Engineer: The target is a Pseudomonas histidine kinase: MEGEYPTLLDVFLTDSENRISRLRQLMGASVFDLQELSMLAHSFKGSSSNMGALRLADLCRELEERSRRADSSGLGELLAALDLEYSTVRRLFDAERQFFTAHP

The starting nanobody, numbered sequentially along its chain, is: QVQLVESGGGMVQPGGSLRLSCAASGFTSSIILISWVRRAPGKGPEWVSTILLGAGITNYADSVKGRFTISRDNAKNTLYLQMNSLKPEDTALYYCAALDYDEEKRHWGQGTQVTVSS

The predicted pose of the binder on its target:
């Protein structure tokens, strides 16, 4: 299992779902923890870039930058764009995993 | 149009080496990774190795780790699979496949046959 391509995809997707869930929690709080938001965006940017999901990584970079400068304007739209882009990445990597488990 | 052409297959004795090539043309920036996939007689496709084009990160199936090396020559737009210490169970039709982010599909070559037998 270690080093297998489907396992690599699964780990990335699982970690990404956890990060998105945490991002939603942070953005839904009455007081924004901008430091945690920035750190989470930074790590998500790194993993997305490593997997070649460069548009997702760019959205994470923008989120990180706005969080660092305490600019809360447009964060909701940015999270929505990030959700939308992640759905594309998930669809692509899920199809990739399914290919290697299909028999025909 | 994205096209992939594999070459370098052949017959080799156990313990031998081969280098497969995957000549790519028509790549766009939407191609995010390229994989080697093999298909042994009577079996489904088996993932062998992947290179992530952005970061240059490589990954290998456990069954080939330490024996196979994926690499790329950007000047020639060619991907390679160096296969060392070959075993009879490596006998398969080897394909390269490119994952297209924007088209959300995989582009395949026609494959090259590798046969390892005494």
């Amino acid at each position: 299992m270690e080093g297998e391509y489907p396992t690599l995809l699964d780990v990335f997707l699982t970690d990404s779902e956890n990060r998105i869930s945490r991002l939603r929690q942070l953005m839904g709080a009455s007081v924004f923890d901008l430091q945690e938001l920035s750190m989470l965006a930074h790590s998500f940017k790194g993993s997305s870039s490593n997997m070649g999901a460069l548009r997702l990584a760019d959205l994470c970079r923008e989120l990180e930058e706005r969080s660092r400068r305490a600019d809360s304007s447009g964060l909701g739209e940015l999270l929505a764009a990030l959700d939308l882009e992640y759905s594309t990445v998930r669809r692509l990597f899920d199809a990739e995993r399914q290919f290697f488990t299909a028999h025909p | 149009q994205v096209q992939l052409v594999e070459s370098g297959g052949g017959m080799v004795q156990p313990g031998g080496s081969l280098r497969l090539s995957c000549a790519a043309s028509g790549f766009t920036s939407s191609i995010i990774l390229i994989s080697w996939v093999r298909r042994a007689p009577g079996k489904g496709p088996e993932w062998v190795s992947t290179i992530l084009l952005g970061a240059g990160i490589t990954n290998y199936a456990d069954s080939v780790k330490g024996r196979f090396t994926i690499s790329r020559d950007n000047a020639k737009n060619t991907l390679y699979l160096q296969m060392n210490s070959l075993k009879p169970e490596d006998t398969a039709l080897y394909y390269c496949a490119a994952l297209d982010y924007d088209e959300e599909k995989r582009h395949w070559g026609q494959g090259t046959q590798v046969t390892v037998s005494s």

Analyst: All structures and binding effects here are computed predictions, not measurements.

Engineer: What happens with binder mutations L to Y at position 33, I to Y at position 57 and Y to W at position 101?

Analyst: Predicted affinity falls sharply. Originally, binder L33 rests against target Y5, binder I57 against target N50, and binder Y101 hydrogen-bonds to target E85. All three side chains grow, so crowding is plausible, but the mutant has no reliable pose to check.

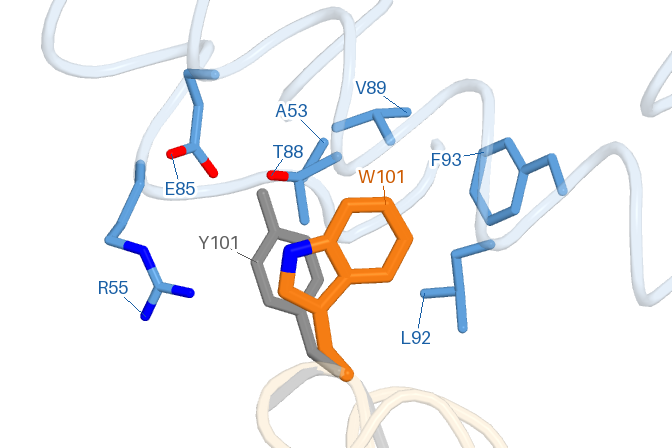
Y to W at position 101, overlaid on the earlier pose, with the old side chain gray, the new orange, and target residues including E85 and L92 blue. Here and below, any dashes link polar atoms that lie close in one sampled model; only those that persist from model to model count as bonds in the text.

Engineer: What about G to A at position 54, A to S at position 55 and I to N at position 57?

Analyst: Predicted affinity rises, and this mutant becomes the baseline. In CDR2, S55 adds a hydrogen bond to the backbone of target N50, while A54 and N57 only graze the target. The new bond may help, but its contribution isn't isolated.

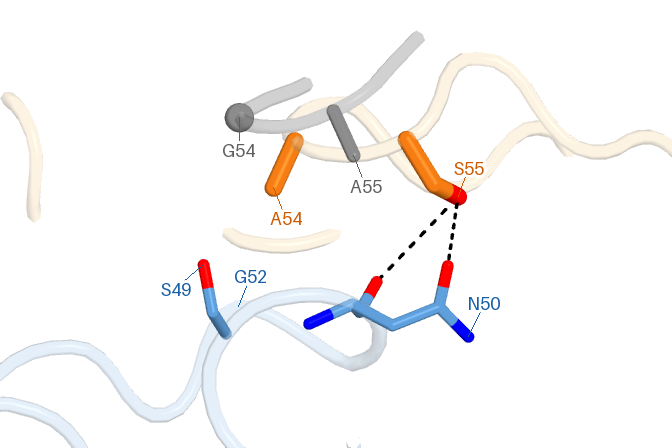
A to S at position 55 and G to A at position 54, with target S49, N50 and G52.

Engineer: And S to T at position 55, N to P at position 57 and E to D at position 104?

Analyst: It is predicted to bind far worse, with no dependable pose. Proline may distort CDR2, and the shorter aspartate may miss the salt bridge that binder E104 makes with target R91.

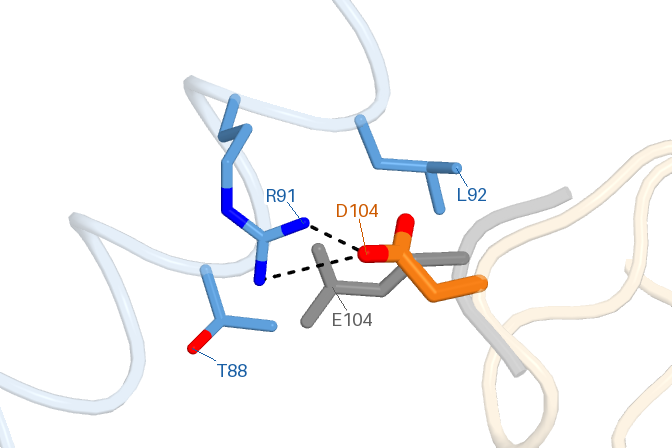
E to D at position 104, with target T88, R91 and L92.

Engineer: How does L to Y at position 99 fare?

Analyst: Predicted affinity falls steeply. In CDR3, L99 nestles against target L92, F93 and E96. A bulkier ring may not fit there, though the mutant can't be placed with confidence.

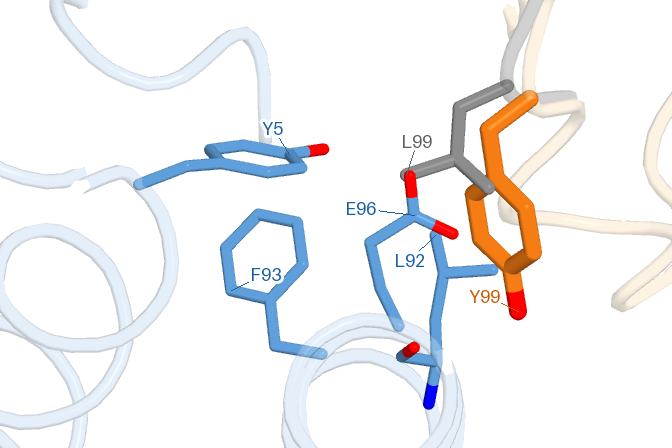
L to Y at position 99, overlaid on the earlier pose, with target L92, F93 and E96.

Engineer: What of N to M at position 59 with L to R at position 99?

Analyst: The pair is predicted to bind much worse, and its pose is uncertain. Binder N59 only brushes target L8 in the baseline, so I suspect the charge introduced beside hydrophobic target L92 and F93.

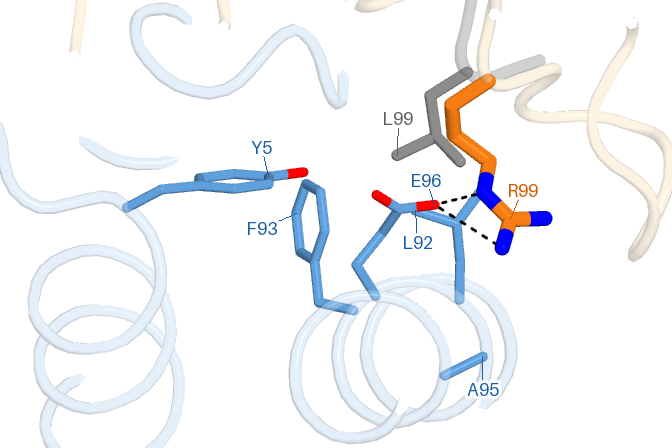
L to R at position 99, with target L92, F93 and E96.

Engineer: And L to I at position 52?

Analyst: Predicted affinity rises, so I52 joins the baseline. Both side chains lie against target M51, while binder L33 loosens from target Y5 and binder S55 loses its hydrogen bond. Isoleucine's branching may suit the site, but the contacts don't explain the gain.

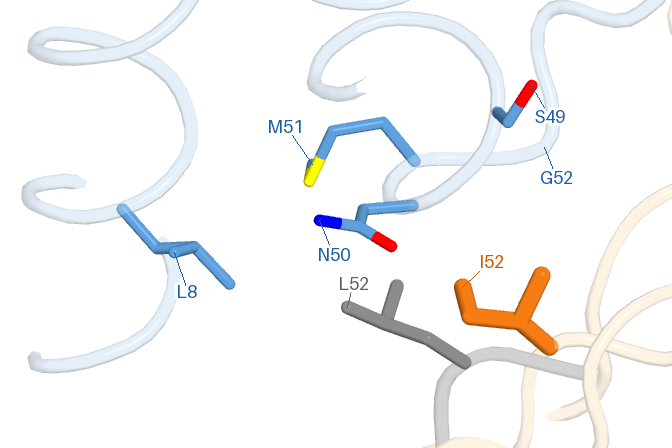
L to I at position 52, with target N50, M51 and G52.

Engineer: What follows from T to S at position 50 and R to A at position 106?

Analyst: A large fall in predicted affinity. Binder position 50 grazes target Y5 either way. The likelier cause is losing binder R106, whose long, positive side chain pairs with target E96 and leans on target F99. Alanine does neither.

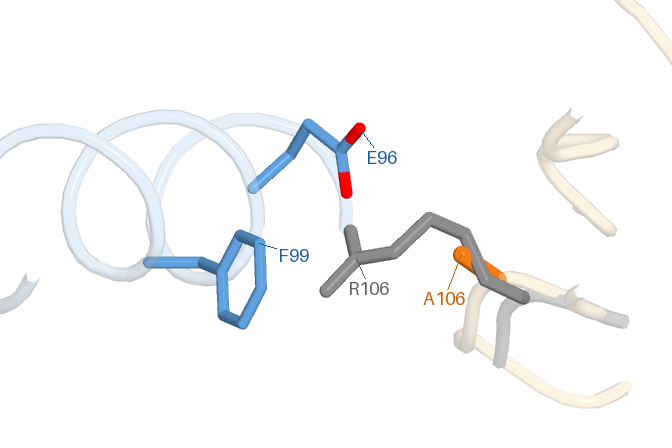
R to A at position 106, with target E96 and F99.

Engineer: How about I to L at position 32, S to Y at position 55 and E to Y at position 104?

Analyst: That mutant is predicted to bind far worse. Binder residue 32 trades target F93 for G52, and binder Y55 scarcely reaches target L54. Binder Y104 meets target T88 but gives up the salt bridge. Either the hydrophobic or the ionic loss could matter.

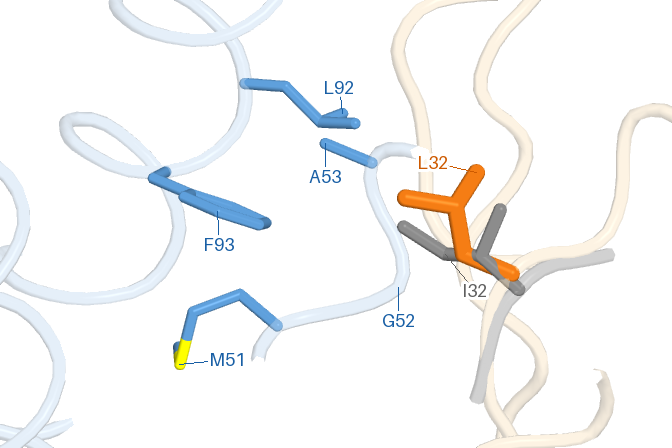
I to L at position 32, with target G52 and F93.

Engineer: And L to S at position 33 with Y to H at position 101?

Analyst: This is predicted to bind better, and both mutations enter the baseline. Binder H101 keeps the hydrogen bond to target E85 and contact with T88 and L92, shedding target R55 and V89. Binder S33 touches lightly, while binder T50 and I52 now press on target Y5, and binder W47 on target P6. Smaller side chains may let neighbours settle closer, although binder L99 loses target L92.

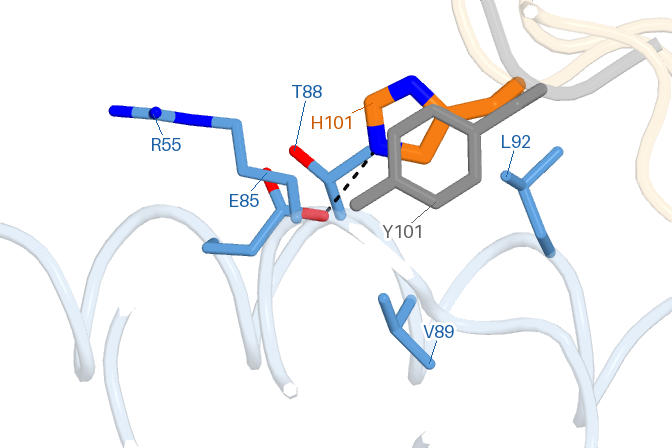
Y to H at position 101, with target E85, T88 and L92.

Engineer: What about H to Y at position 101 and E to G at position 104?

Analyst: Predicted affinity falls a long way. Tyrosine recovers its broader contacts, but glycine abandons the salt bridge to target R91, and binder I52 and N59 lose interactions with target Y5. Extra packing apparently doesn't compensate.

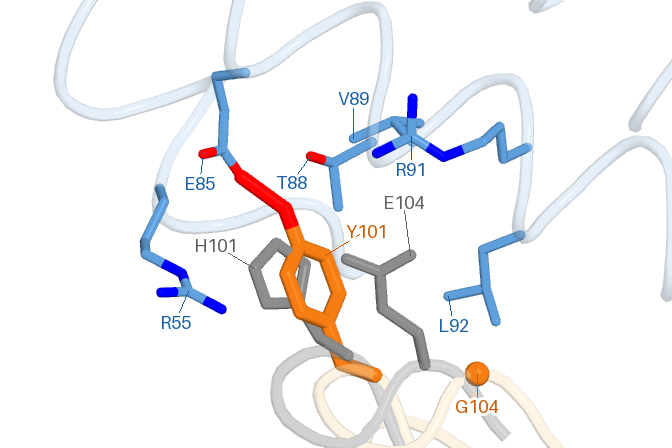
H to Y at position 101 and E to G at position 104, with target E85 and R91.

Engineer: And S to I at position 33, A to V at position 54 and L to H at position 99?

Analyst: Binding is predicted to be much worse, and no trustworthy pose emerges. Polar histidine replaces the leucine beside target F93, while the other two mutations add bulk. Any could contribute.

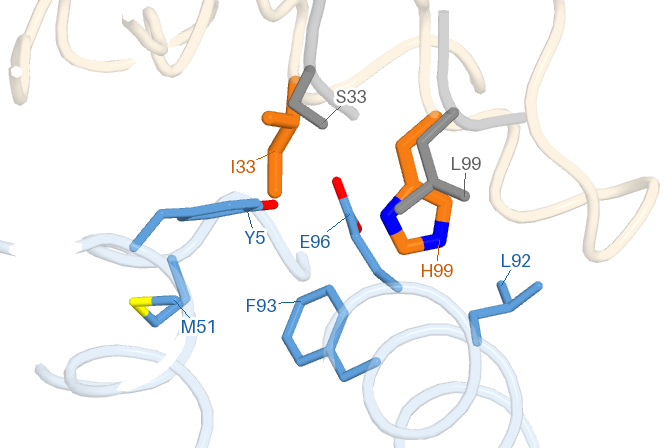
L to H at position 99 and S to I at position 33, with target Y5, F93 and E96.

Engineer: What does S to Y at position 33 do?

Analyst: Predicted affinity falls sharply. Binder Y33 gains packing against target Y5 and a hydrogen bond to target E96, yet binder I32, W47 and I52 lose target F93, P6 and Y5, respectively. The ring seems to make its own contacts at its neighbours' expense.

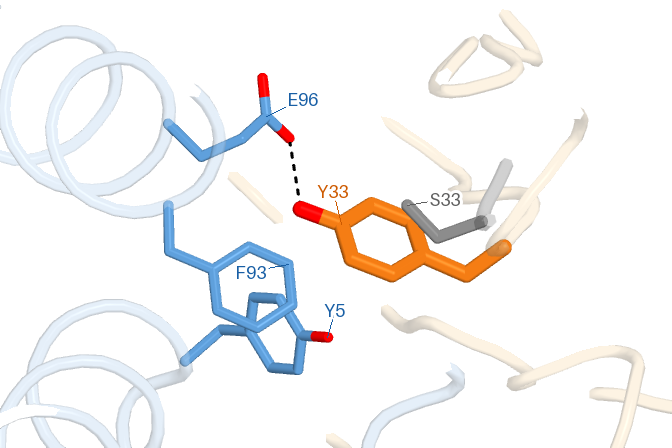
S to Y at position 33, with target Y5, F93 and E96.

Engineer: How about I to P at position 32 with S to L at position 35?

Analyst: It is predicted to bind far worse, without a credible pose. In CDR1, I32 covers target G52 and F93, and S35 skims target E96 and F100. Proline could bend the loop, and leucine could crowd the interface.

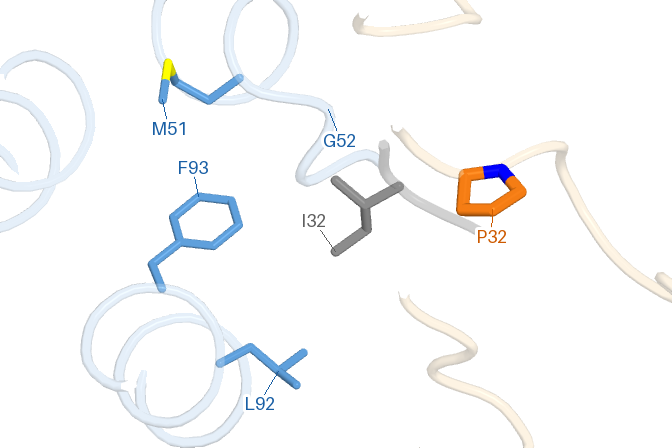
I to P at position 32, overlaid on the earlier pose, with target G52 and F93.

Engineer: And I to P at position 32 alone?

Analyst: Predicted affinity falls, though less, suggesting that binder L35 adds harm in the pair. Proline keeps target G52 but loses F93. Binder S55 and N57, both hydrogen-bonded to the target N50 backbone in the current baseline, lose those bonds too.

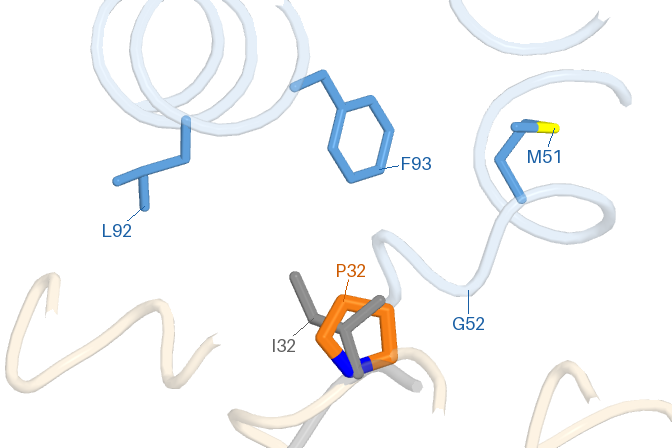
I to P at position 32, with target M51, G52 and F93.

Engineer: What of A to H at position 54 and S to Q at position 55?

Analyst: Predicted affinity is essentially unchanged, so the baseline stays. Binder H54 still meets target L54, and binder Q55 hydrogen-bonds to target S49 instead of N50. This patch appears to accommodate larger polar residues.

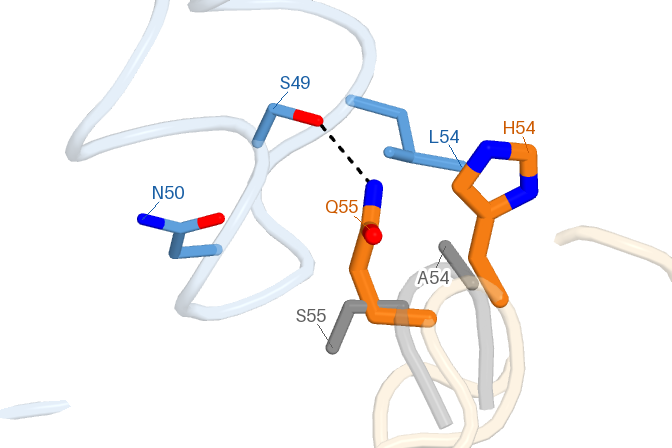
S to Q at position 55 and A to H at position 54, with target S49, N50 and L54.

Engineer: And T to L at position 50 with I to N at position 52?

Analyst: The mutant is predicted to bind worse. Binder L50 retains target Y5, but binder N52 loses isoleucine's packing against target Y5 and M51, and the hydrogen bonds to target N50 disappear. An amide probably suits that hydrophobic surface poorly.

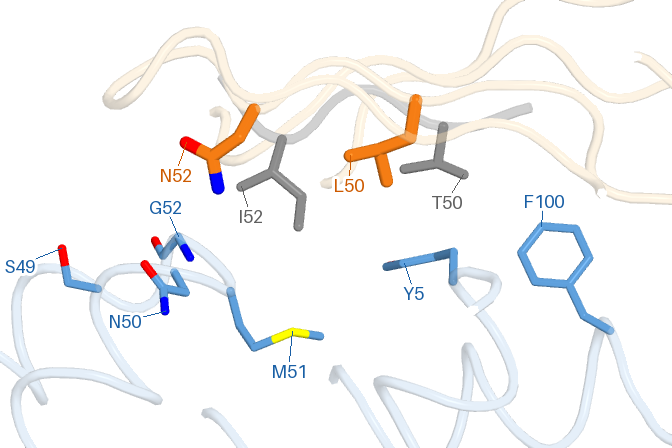
I to N at position 52 and T to L at position 50, with target Y5 and M51.

Engineer: How do L to I at position 53, H to Y at position 101 and E to Q at position 104 fare?

Analyst: Predicted affinity falls heavily. Binder position 53 makes no stable contact either way, and tyrosine again packs more broadly. Glutamine resembles glutamate in size but lacks its charge, so the lost salt bridge to target R91 is a likely cause, though not an isolated one.

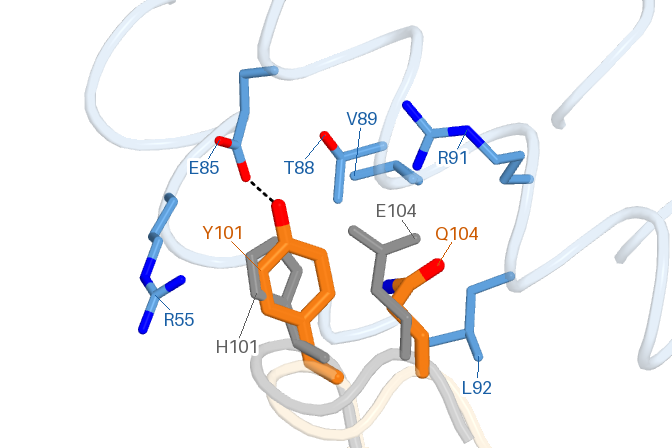
H to Y at position 101 and E to Q at position 104, with target E85 and R91.

Engineer: What about I to R at position 52 and K to Y at position 105?

Analyst: They are predicted to make binding far worse, leaving the pose unresolved. Binder K105 hardly contacts target L92, so I suspect the large, charged arginine beside target Y5 and M51.

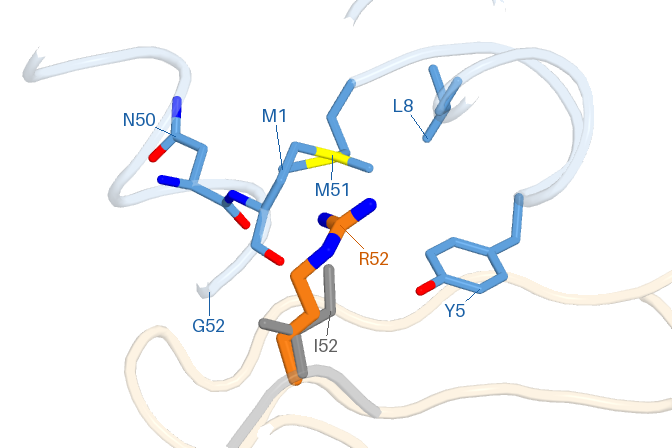
I to R at position 52, overlaid on the earlier pose, with target Y5 and M51.

Engineer: And I to V at position 52, N to S at position 59 and D to L at position 100?

Analyst: Predicted affinity falls. The shorter valine keeps target M51 but loses Y5. Binder S59 adds a hydrogen bond to the target G3 backbone, and binder position 100 remains peripheral. Binder H101 and E104 both lose target L92, so lost packing may outweigh new bonding.

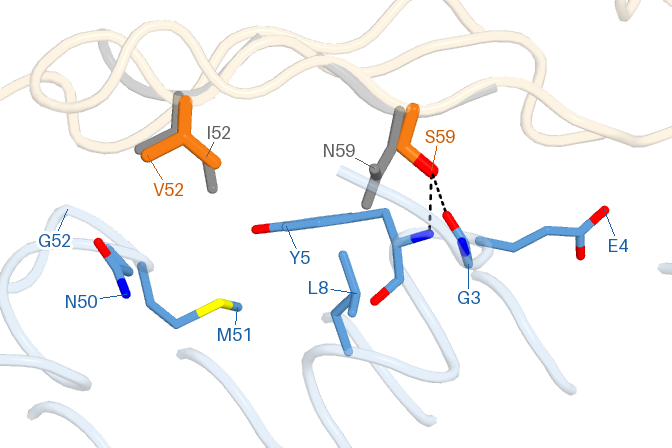
N to S at position 59 and I to V at position 52, with target G3, Y5 and M51.

Engineer: Which design comes out best?

Analyst: The baseline carrying S33, I52, A54, S55, N57 and H101, which is predicted to bind far better than the start, with a confidently modelled interface: QVQLVESGGGMVQPGGSLRLSCAASGFTSSIISISWVRRAPGKGPEWVSTIILASGNTNYADSVKGRFTISRDNAKNTLYLQMNSLKPEDTALYYCAALDHDEEKRHWGQGTQVTVSS

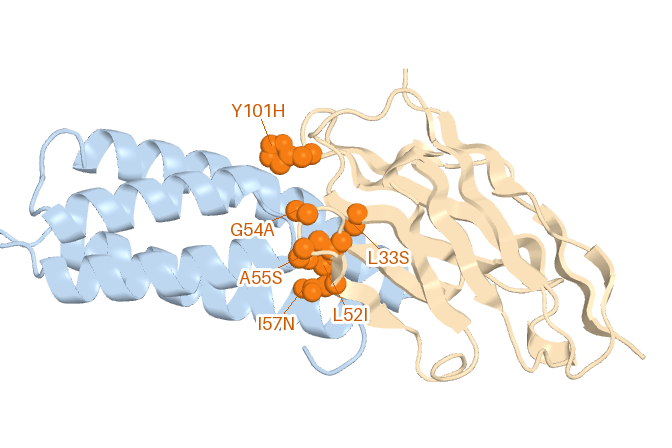
The final complex, with the target pale blue, the binder pale orange and mutated side chains as orange spheres.

Engineer: What does this target want from a binder?

Analyst: The predictions favor aliphatic side chains on its hydrophobic patches: binder I32 and L99 against target F93, and binder I52 against target Y5 and M51. They also favor two salt bridges, binder E104 to target R91 and binder R106 to target E96, though neither is tested alone.

Small S33 together with H101, which hydrogen-bonds to target E85, is preferred, and polar binder residues 55, 57 and 59 engage the target backbone. Framework V37, P45, W47 and W108 supply packing around target Y5, F99 and F100, but are never varied.

The predictions argue against a bulky ring at binder position 33, proline at 32, polar or charged replacements at 52 and 99, and removing the charges at 104 and 106. They favor keeping the surrounding packing over adding a hydrogen bond that disrupts it.